A lysine on one of the target's strands, flanked in sequence by a tyrosine and an aspartate, marks a site where charged side chains mingle with hydrophobic ones. The target is a PRC-barrel domain-containing protein from Candidatus Thermoplasmatota, or possibly one domain of it, and the binder is an antibody Fv. All the structures and binding outcomes here come from computation, and none was measured.

Target sequence: MGDKSDEMMAGIKKKDPLSLLSRFVADKEGNRIGESISIYKDLLIIKKDGDYYAIPLKHVDELKGEEIHLKGIVQWKKAKELAEEWKKNV

Starting design: VH: QITLKESGPTLVKPTQTLTLTCTVSGFLSYFPSDHWIRQPPGKALEWLGVIYFMDLKDYNAAFMSRLTITKDNSKNQVVLTMNNMDPVDTATYYCARINTDIWVLAYWGQGTLVTVSS VL: DIQMTQSPSSLSASVGDRVTITCKASQDIEDDLAWYQQKPGKAPKLLIYDASSRATGVPDRFSGSGYGTDFTFTISSLQPEDIATYFCQQEYTPPWTFGQGTKLEIK

The predicted pose of the binder on its target:
Amino acid sequence: MGDKSDEMMAGIKKKDPLSLLSRFVADKEGNRIGESISIYKDLLIIKKDGDYYAIPLKHVDELKGEEIHLKGIVQWKKAKELAEEWKKNV
Amino acid sequence: QITLKESGPTLVKPTQTLTLTCTVSGFLSYFPSDHWIRQPPGKALEWLGVIYFMDLKDYNAAFMSRLTITKDNSKNQVVLTMNNMDPVDTATYYCARINTDIWVLAYWGQGTLVTVSS
Amino acid sequence: DIQMTQSPSSLSASVGDRVTITCKASQDIEDDLAWYQQKPGKAPKLLIYDASSRATGVPDRFSGSGYGTDFTFTISSLQPEDIATYFCQQEYTPPWTFGQGTKLEIK
Repeated sequence: MGDKSDEMMAGIKKKDPLSLLSRFVADKEGNRIGESISIYKDLLIIKKDGDYYAIPLKHVDELKGEEIHLKGIVQWKKAKELAEEWKKNV
Repeated sequence: QITLKESGPTLVKPTQTLTLTCTVSGFLSYFPSDHWIRQPPGKALEWLGVIYFMDLKDYNAAFMSRLTITKDNSKNQVVLTMNNMDPVDTATYYCARINTDIWVLAYWGQGTLVTVSS
Repeated sequence: DIQMTQSPSSLSASVGDRVTITCKASQDIEDDLAWYQQKPGKAPKLLIYDASSRATGVPDRFSGSGYGTDFTFTISSLQPEDIATYFCQQEYTPPWTFGQGTKLEIK
């Protein structure tokens, strides 16, 4: 019974943009690394320790409960650089 | 299943403006990002630009001064406008959409050859 | 911009041969690389994404590998229907850029 609901969510592309906001974000090892605050172009904007970082949406694996899980470990230098364009346009 | 089809003129004179329309049919994702790519005869594909699902755009810097991408959600259409066409712009023009399960350009239109010549 | 350098530019092989094509990125793109097949007069068809994952419906003889800057595409046993141009594309950052392609012919 629940499988059918899960299949319908998967069939509508799994990742409703609004459902990705205000979530804890965890890397593939389960370490919480920050919170999602916005989506900009194809980037998920996260806040961590007072700074902002951008993670490409393609690196999002799944939304599991209250957490967004990433496919890998964050490359923090690139993530900070990617967030610079978003900062300039907010 | 998603289908894309390019339509517009196949012959354009130098200095004229090209307008191509991509009509998308089938189920739409929450994250539709639509790209325009061209291929000059016998040459590599060249990415022109993208319109993201929230209407932001990115353009290839080589074309951005004469390139505009817009969309009409009521008709499921994405429109490419390219000003000041030149014979070197002769190419097959494709529209393509990201598959949001794998985040790659998996859905391509058949392409339309645009010839720019006097 | 990230340049994608593909080799060889053309290749002749016999049915049943193992075919290998390489693609080199001008900077680290992790595994953000796709391989496409394009037959004359047709749109590109996605074969491989994320460097090594086969797209749905793609035969097992097609495979990819690599990480960082050096990537390889392999056809394990060439079939007559595999005559096409093959090219890589980086999906790491815009502008999205493509290799020049490898034209594959049957001897």

Numbering runs sequentially along each chain and follows no antibody scheme. Binder residues are marked heavy or light, and unmarked residues belong to the target.

That lysine, K41, initially meets heavy Y52, heavy L56 and heavy D58. Heavy-chain aromatic rings cover P17, L20, I39 and L57, while light D32, light D50 and light E91 form salt bridges with K58. Each variant is built on the best design so far and compared with it.

What happens with light D32Y in CDR-L1 and light D50E in CDR-L2 together? The pair is predicted to be tolerated, with no gain, and is not kept. Both aspartates give up salt bridges to K58. In a shifted pose, the glutamate only grazes that lysine, while the tyrosine lies against it and hydrogen-bonds to H59, which may offset the loss.

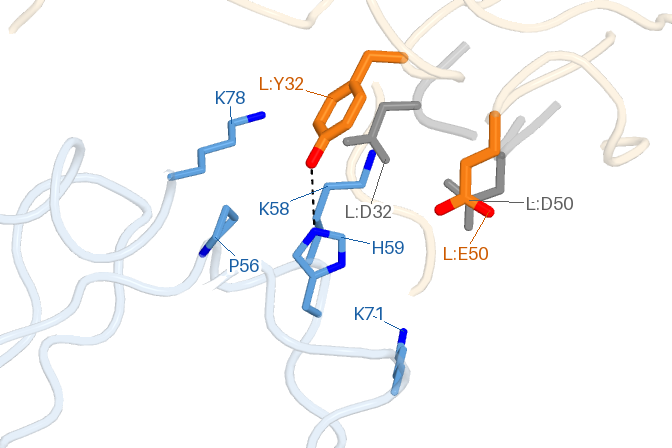
Light D32Y and light D50E near K58 and H59, with old side chains gray, new ones orange and target residues blue. These views use one predicted model apiece and draw its polar contacts as dashes; the text counts only contacts that most of the models share.

How does CDR-H2 take heavy Y52N with heavy F53Y? This variant ranks far lower. The original tyrosine rests on K41 and D42, and the phenylalanine on P17, I39 and L57. The variant has no reliable pose, and this pair alone cannot show which substitution is responsible.

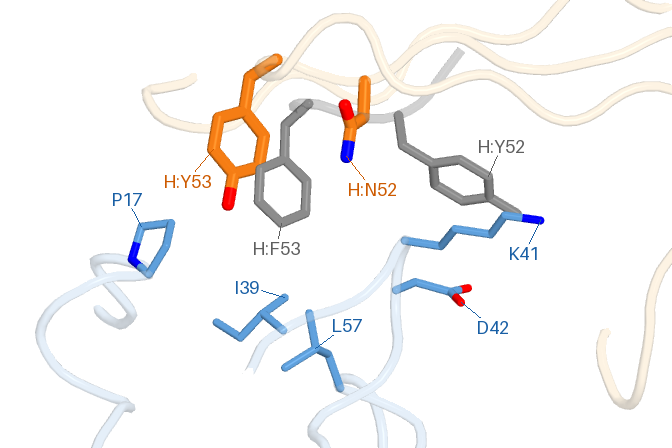
Heavy Y52N and heavy F53Y laid onto the earlier pose, with P17, I39, K41, D42 and L57.

What does heavy Y30R do in CDR-H1? It ranks about the same and is set aside. The tyrosine contacts I12, D16 and P17, whereas the arginine lies along K14 and K15. The pose shifts and light E30 gains a salt bridge to K78, so one set of contacts may replace another.

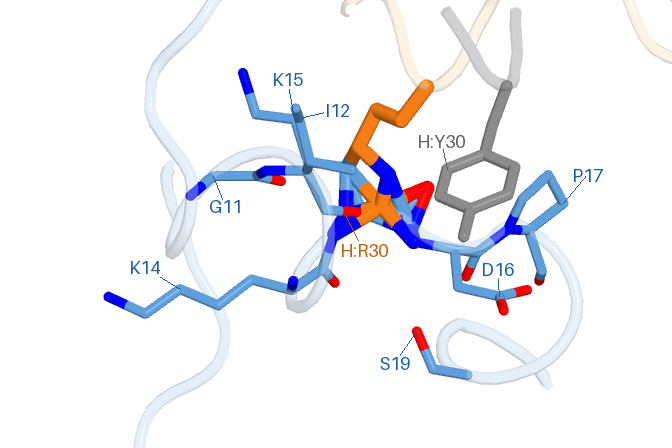
Heavy Y30R with I12, K14, K15, D16 and P17.

And heavy F31K, next door? This too is predicted to be tolerated without improvement. The ring contacts K15, D16, P17, L20 and L57, while the lysine finds no lasting partner in an altered pose. The contacts do not explain why so much packing can go unmissed.

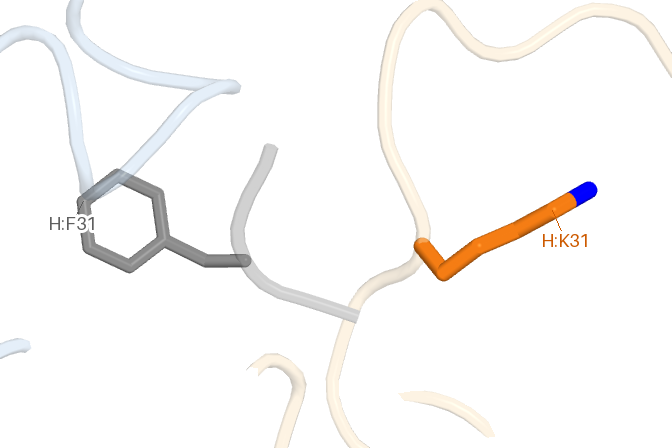
Heavy F31K, with the old binder laid onto the new pose and no target residue close enough to draw.

What follows from heavy Y52E in CDR-H2? It is predicted to be severely damaging. The ring against K41 and D42 is gone, and the binder cannot be placed with confidence. Glutamate might seem a natural partner for K41, but it lacks a broad packing face and could repel D42.

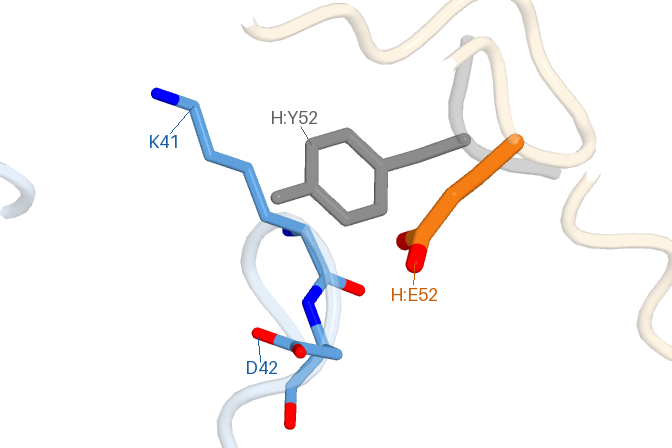
Heavy Y52E laid onto the earlier pose beside K41 and D42.

How does a shorter acid, heavy Y52D, fare? It is strongly disfavored by the calculation. No dependable pose replaces the tyrosine's packing on K41 and D42, suggesting that the acid's length is not the issue.

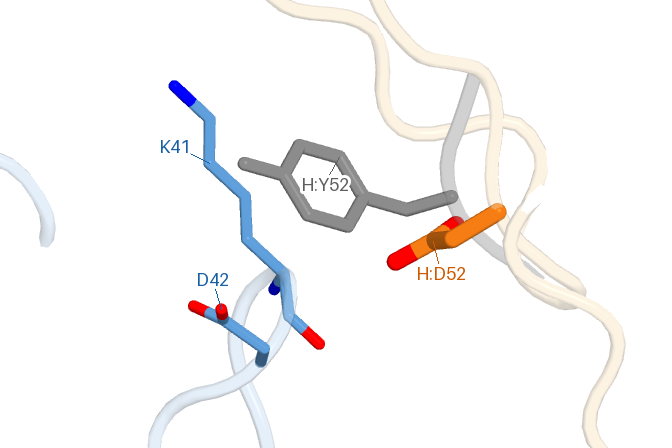
Heavy Y52D superimposed on the earlier pose, with K41 and D42.

Does heavy S29L in CDR-H1 make a difference? The ranking hardly moves, so serine stays. Neither side chain holds a steady contact with the target. Elsewhere, heavy D101 gains a salt bridge to K15 and light E30 loses its packing against Q75.

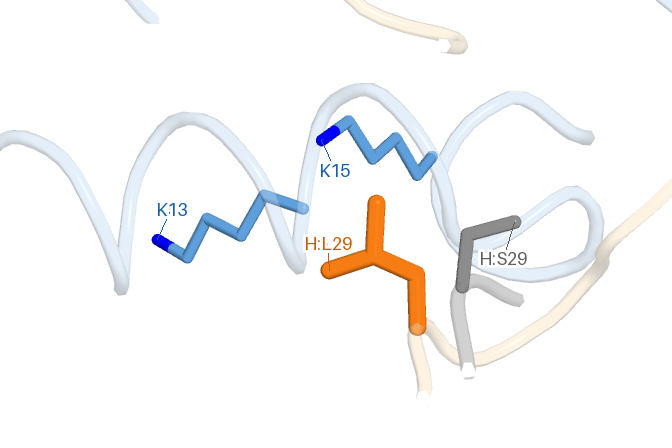
Heavy S29L with K13 and K15.

What about a neutral amide in CDR-H2, heavy Y52Q? The variant is predicted to bind far more weakly, and its pose is uncertain. Glutamine carries no charge, so repulsion from D42 cannot be the whole story here. Loss of the ring against K41 and D42 is the likelier common cause.

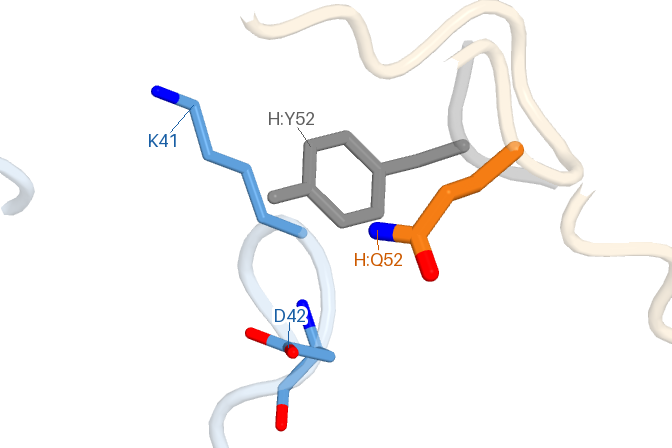
Heavy Y52Q placed on the earlier pose next to K41 and D42.

What if heavy Y52D comes with heavy L56S in the same loop? The combination is computed to be highly unfavorable. It removes both the ring on K41 and D42 and the leucine on Y40 and K41, leaving no trustworthy pose. Since heavy Y52D alone ranks far lower, the serine's effect is unknown.

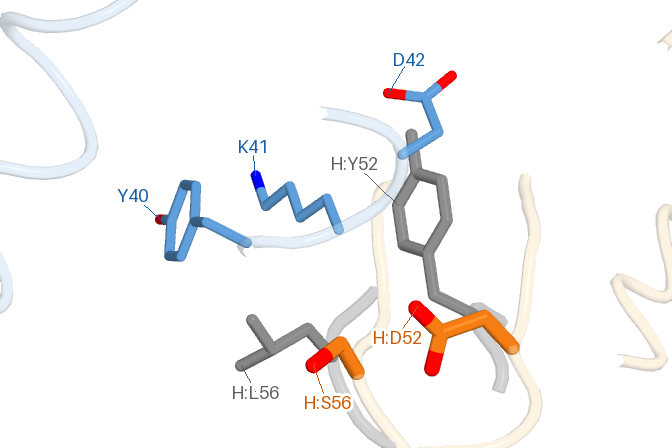
Heavy Y52D and heavy L56S laid onto the earlier pose, with Y40, K41 and D42.

How does heavy Y52N do by itself? It ranks far lower, again with no secure pose, so it is enough to account for the earlier result with heavy F53Y. Neither acids nor amides replace this tyrosine, probably because its ring supplies a flat surface for K41 and D42 to lie against.

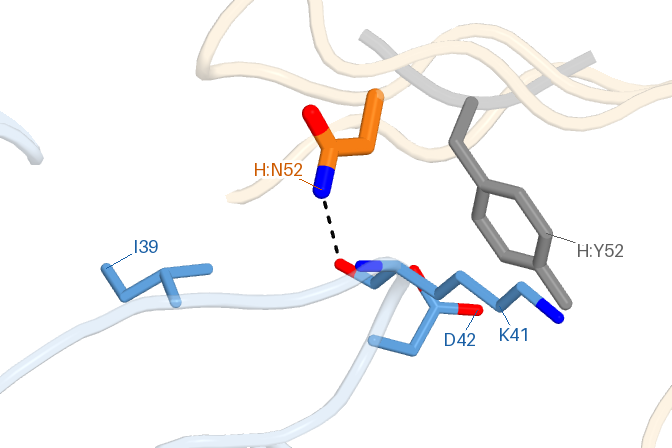
Heavy Y52N with I39, K41 and D42.

What is the effect of light E30N in CDR-L1? It is computed to be neutral and is not adopted. The glutamate touches and hydrogen-bonds to Q75, while the asparagine merely brushes K78. The Q75 contact therefore seems dispensable.

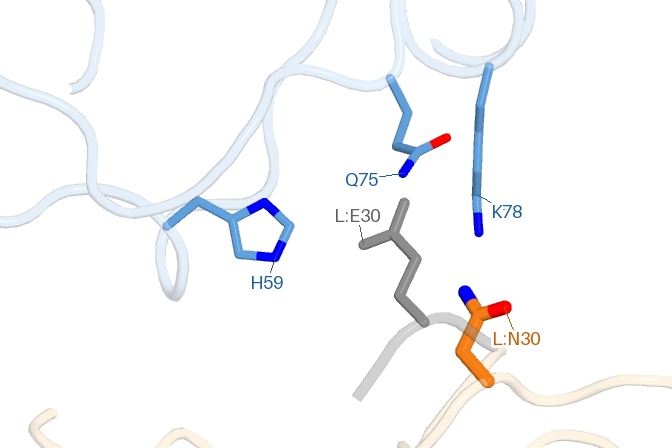
Light E30N with H59, Q75 and K78.

How does CDR-L3 respond to light Y92E? The variant ranks level with the starting design, which remains the best design so far. Packing against K78 becomes a salt bridge, and as the pose shifts, light E30 also pairs with K78 and stops packing against Q75. This lysine apparently accepts either a ring or a charge.

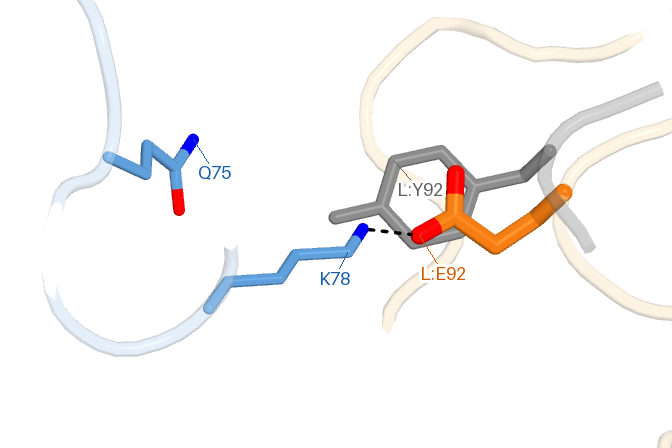
Light Y92E with Q75 and K78.

What comes of heavy N99D in CDR-H3? It is predicted to be advantageous and is carried forward. Neither residue keeps a stable target contact, although the pose moves and light E30 loses its packing on Q75. Extra negative charge may suit this lysine-rich site, but direct contacts do not explain the gain.

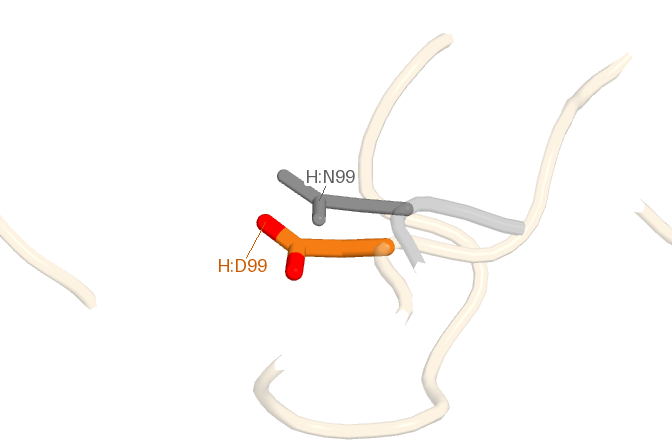
Heavy N99D, with no target residue near enough to be drawn.

On this new background, what does heavy F53M do in CDR-H2? It is predicted to be tolerated, and phenylalanine is retained. The ring covers P17 and I39, while methionine reaches only I39, and heavy F31 loses touch with L20. A flexible hydrophobic side chain seems adequate here.

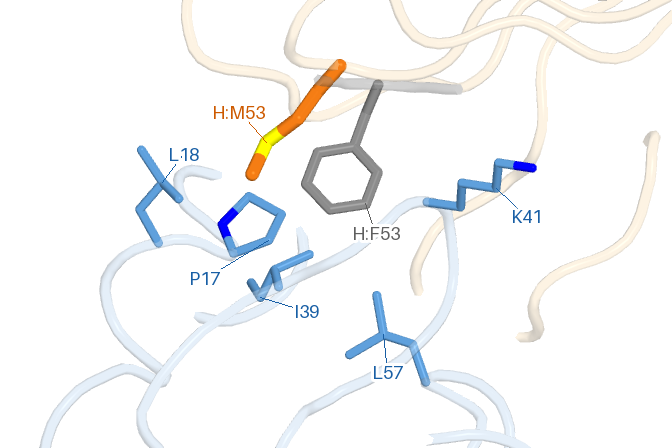
Heavy F53M with P17, L18, I39, K41 and L57.

What of heavy F31L in CDR-H1 combined with heavy W103Q in CDR-H3? The variant is predicted to bind more weakly. Leucine keeps the phenylalanine's contacts with P17 and L57 but loses L20, and glutamine lies against L57 and K58 as tryptophan does. Reduced hydrophobic surface may be the cost, though neither substitution is tested alone.

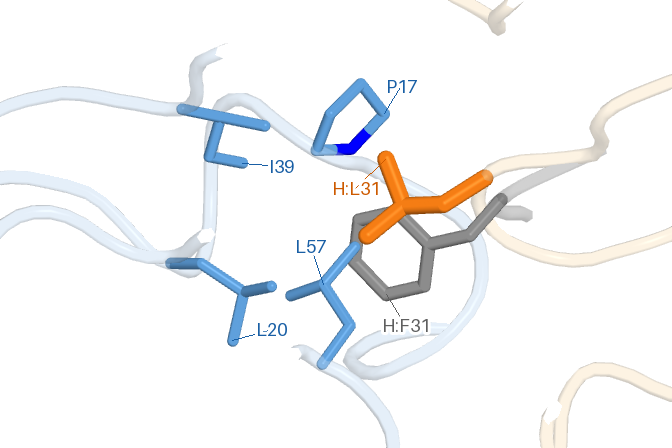
Heavy F31L with P17, L20, I39 and L57.

Where does heavy M54D in CDR-H2 lead? It is predicted to bind far more tightly and joins the best design so far. Methionine only skims P17 and L18, whereas aspartate accepts a hydrogen bond from the K41 backbone. Elsewhere, heavy Y30 forms a backbone-to-backbone hydrogen bond with K13, and heavy D101 packs and forms a salt bridge with that lysine. A precise polar anchor may be settling the whole interface.

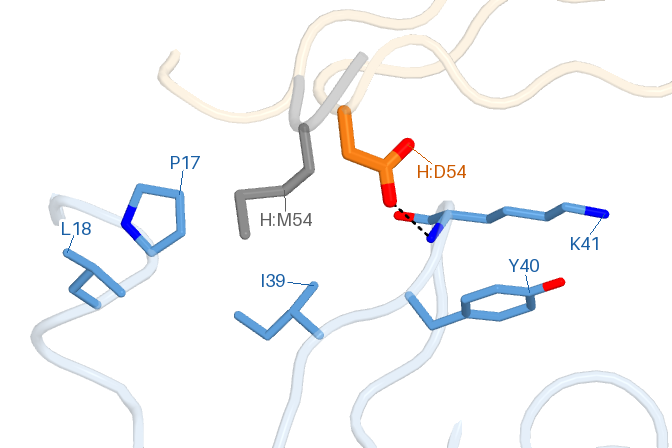
Heavy M54D with P17, L18, I39, Y40 and K41.

How do heavy S33Q in CDR-H1 and heavy W103G in CDR-H3 fare together? The pair is favored by the calculation, and both are kept. The serine has no steady contact, and the glutamine just reaches D42. Glycine gives up the tryptophan's packing on L57 and K58 and scarcely meets K58.

Meanwhile, a backbone hydrogen bond links heavy D101 to K71, and light E91 regains the K58 salt bridge seen at the start, while heavy D58 stops packing against K41. Removing bulk may let the loops settle differently, but neither substitution can be credited alone.

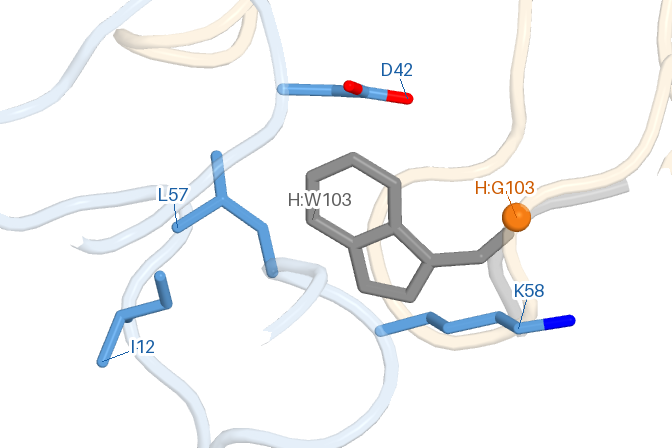
Heavy W103G with I12, D42, L57 and K58.

What does heavy D54L do in CDR-H2? It ranks far lower, so aspartate stays. Leucine's side chain cannot hydrogen-bond to the K41 backbone and makes only glancing contact with I39. Heavy S29 and heavy Y30 also lose their hydrogen bonds to the K13 backbone, and heavy F31 leaves I12, which supports the idea of the aspartate as an anchor.

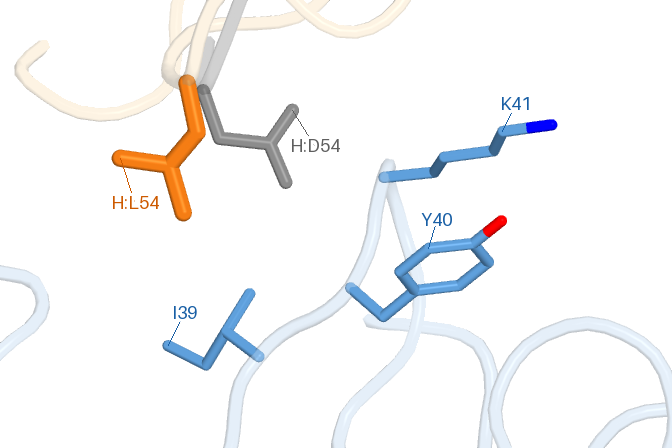
Heavy D54L with I39, Y40 and K41.

The overall best design carries heavy S33Q, heavy M54D, heavy N99D and heavy W103G. It ranks far higher than the start, and its interface is predicted with confidence.

Final design: VH: QITLKESGPTLVKPTQTLTLTCTVSGFLSYFPQDHWIRQPPGKALEWLGVIYFDDLKDYNAAFMSRLTITKDNSKNQVVLTMNNMDPVDTATYYCARIDTDIGVLAYWGQGTLVTVSS VL: DIQMTQSPSSLSASVGDRVTITCKASQDIEDDLAWYQQKPGKAPKLLIYDASSRATGVPDRFSGSGYGTDFTFTISSLQPEDIATYFCQQEYTPPWTFGQGTKLEIK

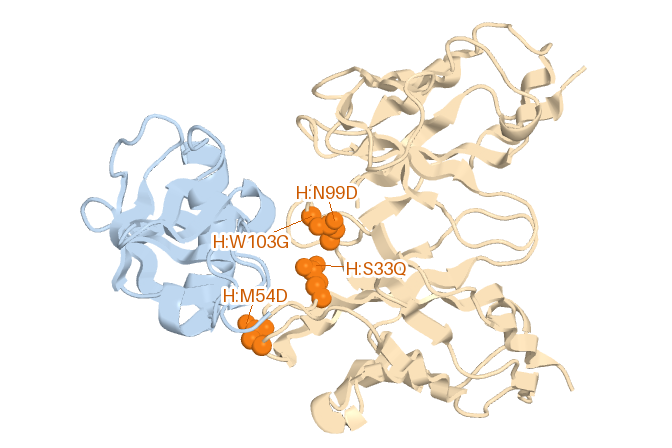
The whole final complex, with the target pale blue, the binder pale orange and side chains that differ from the start as orange spheres.

The predictions favor a binder that holds the strand around K41 with CDR-H2. The clearest preferences are tyrosine at heavy 52, lying against K41 and D42, and aspartate at heavy 54, hydrogen-bonded to the K41 backbone. Heavy L56 adds packing and heavy D58 a salt bridge, though neither is tested alone. Heavy Y30, heavy F31 and heavy F53 cover the patch around P17, yet each tolerates a nonaromatic replacement in an earlier design.

Around this core, the modelled interface meets lysines with acids: heavy D101 for K13, and light-chain carboxylates for K58 and K78, where some exchange is tolerated. The predictions also favor aspartate at heavy 99, and glutamine at heavy 33 paired with glycine at heavy 103. They disfavor acids or amides at heavy 52, hydrophobic methionine or leucine at heavy 54, and the combination of heavy F31L with heavy W103Q.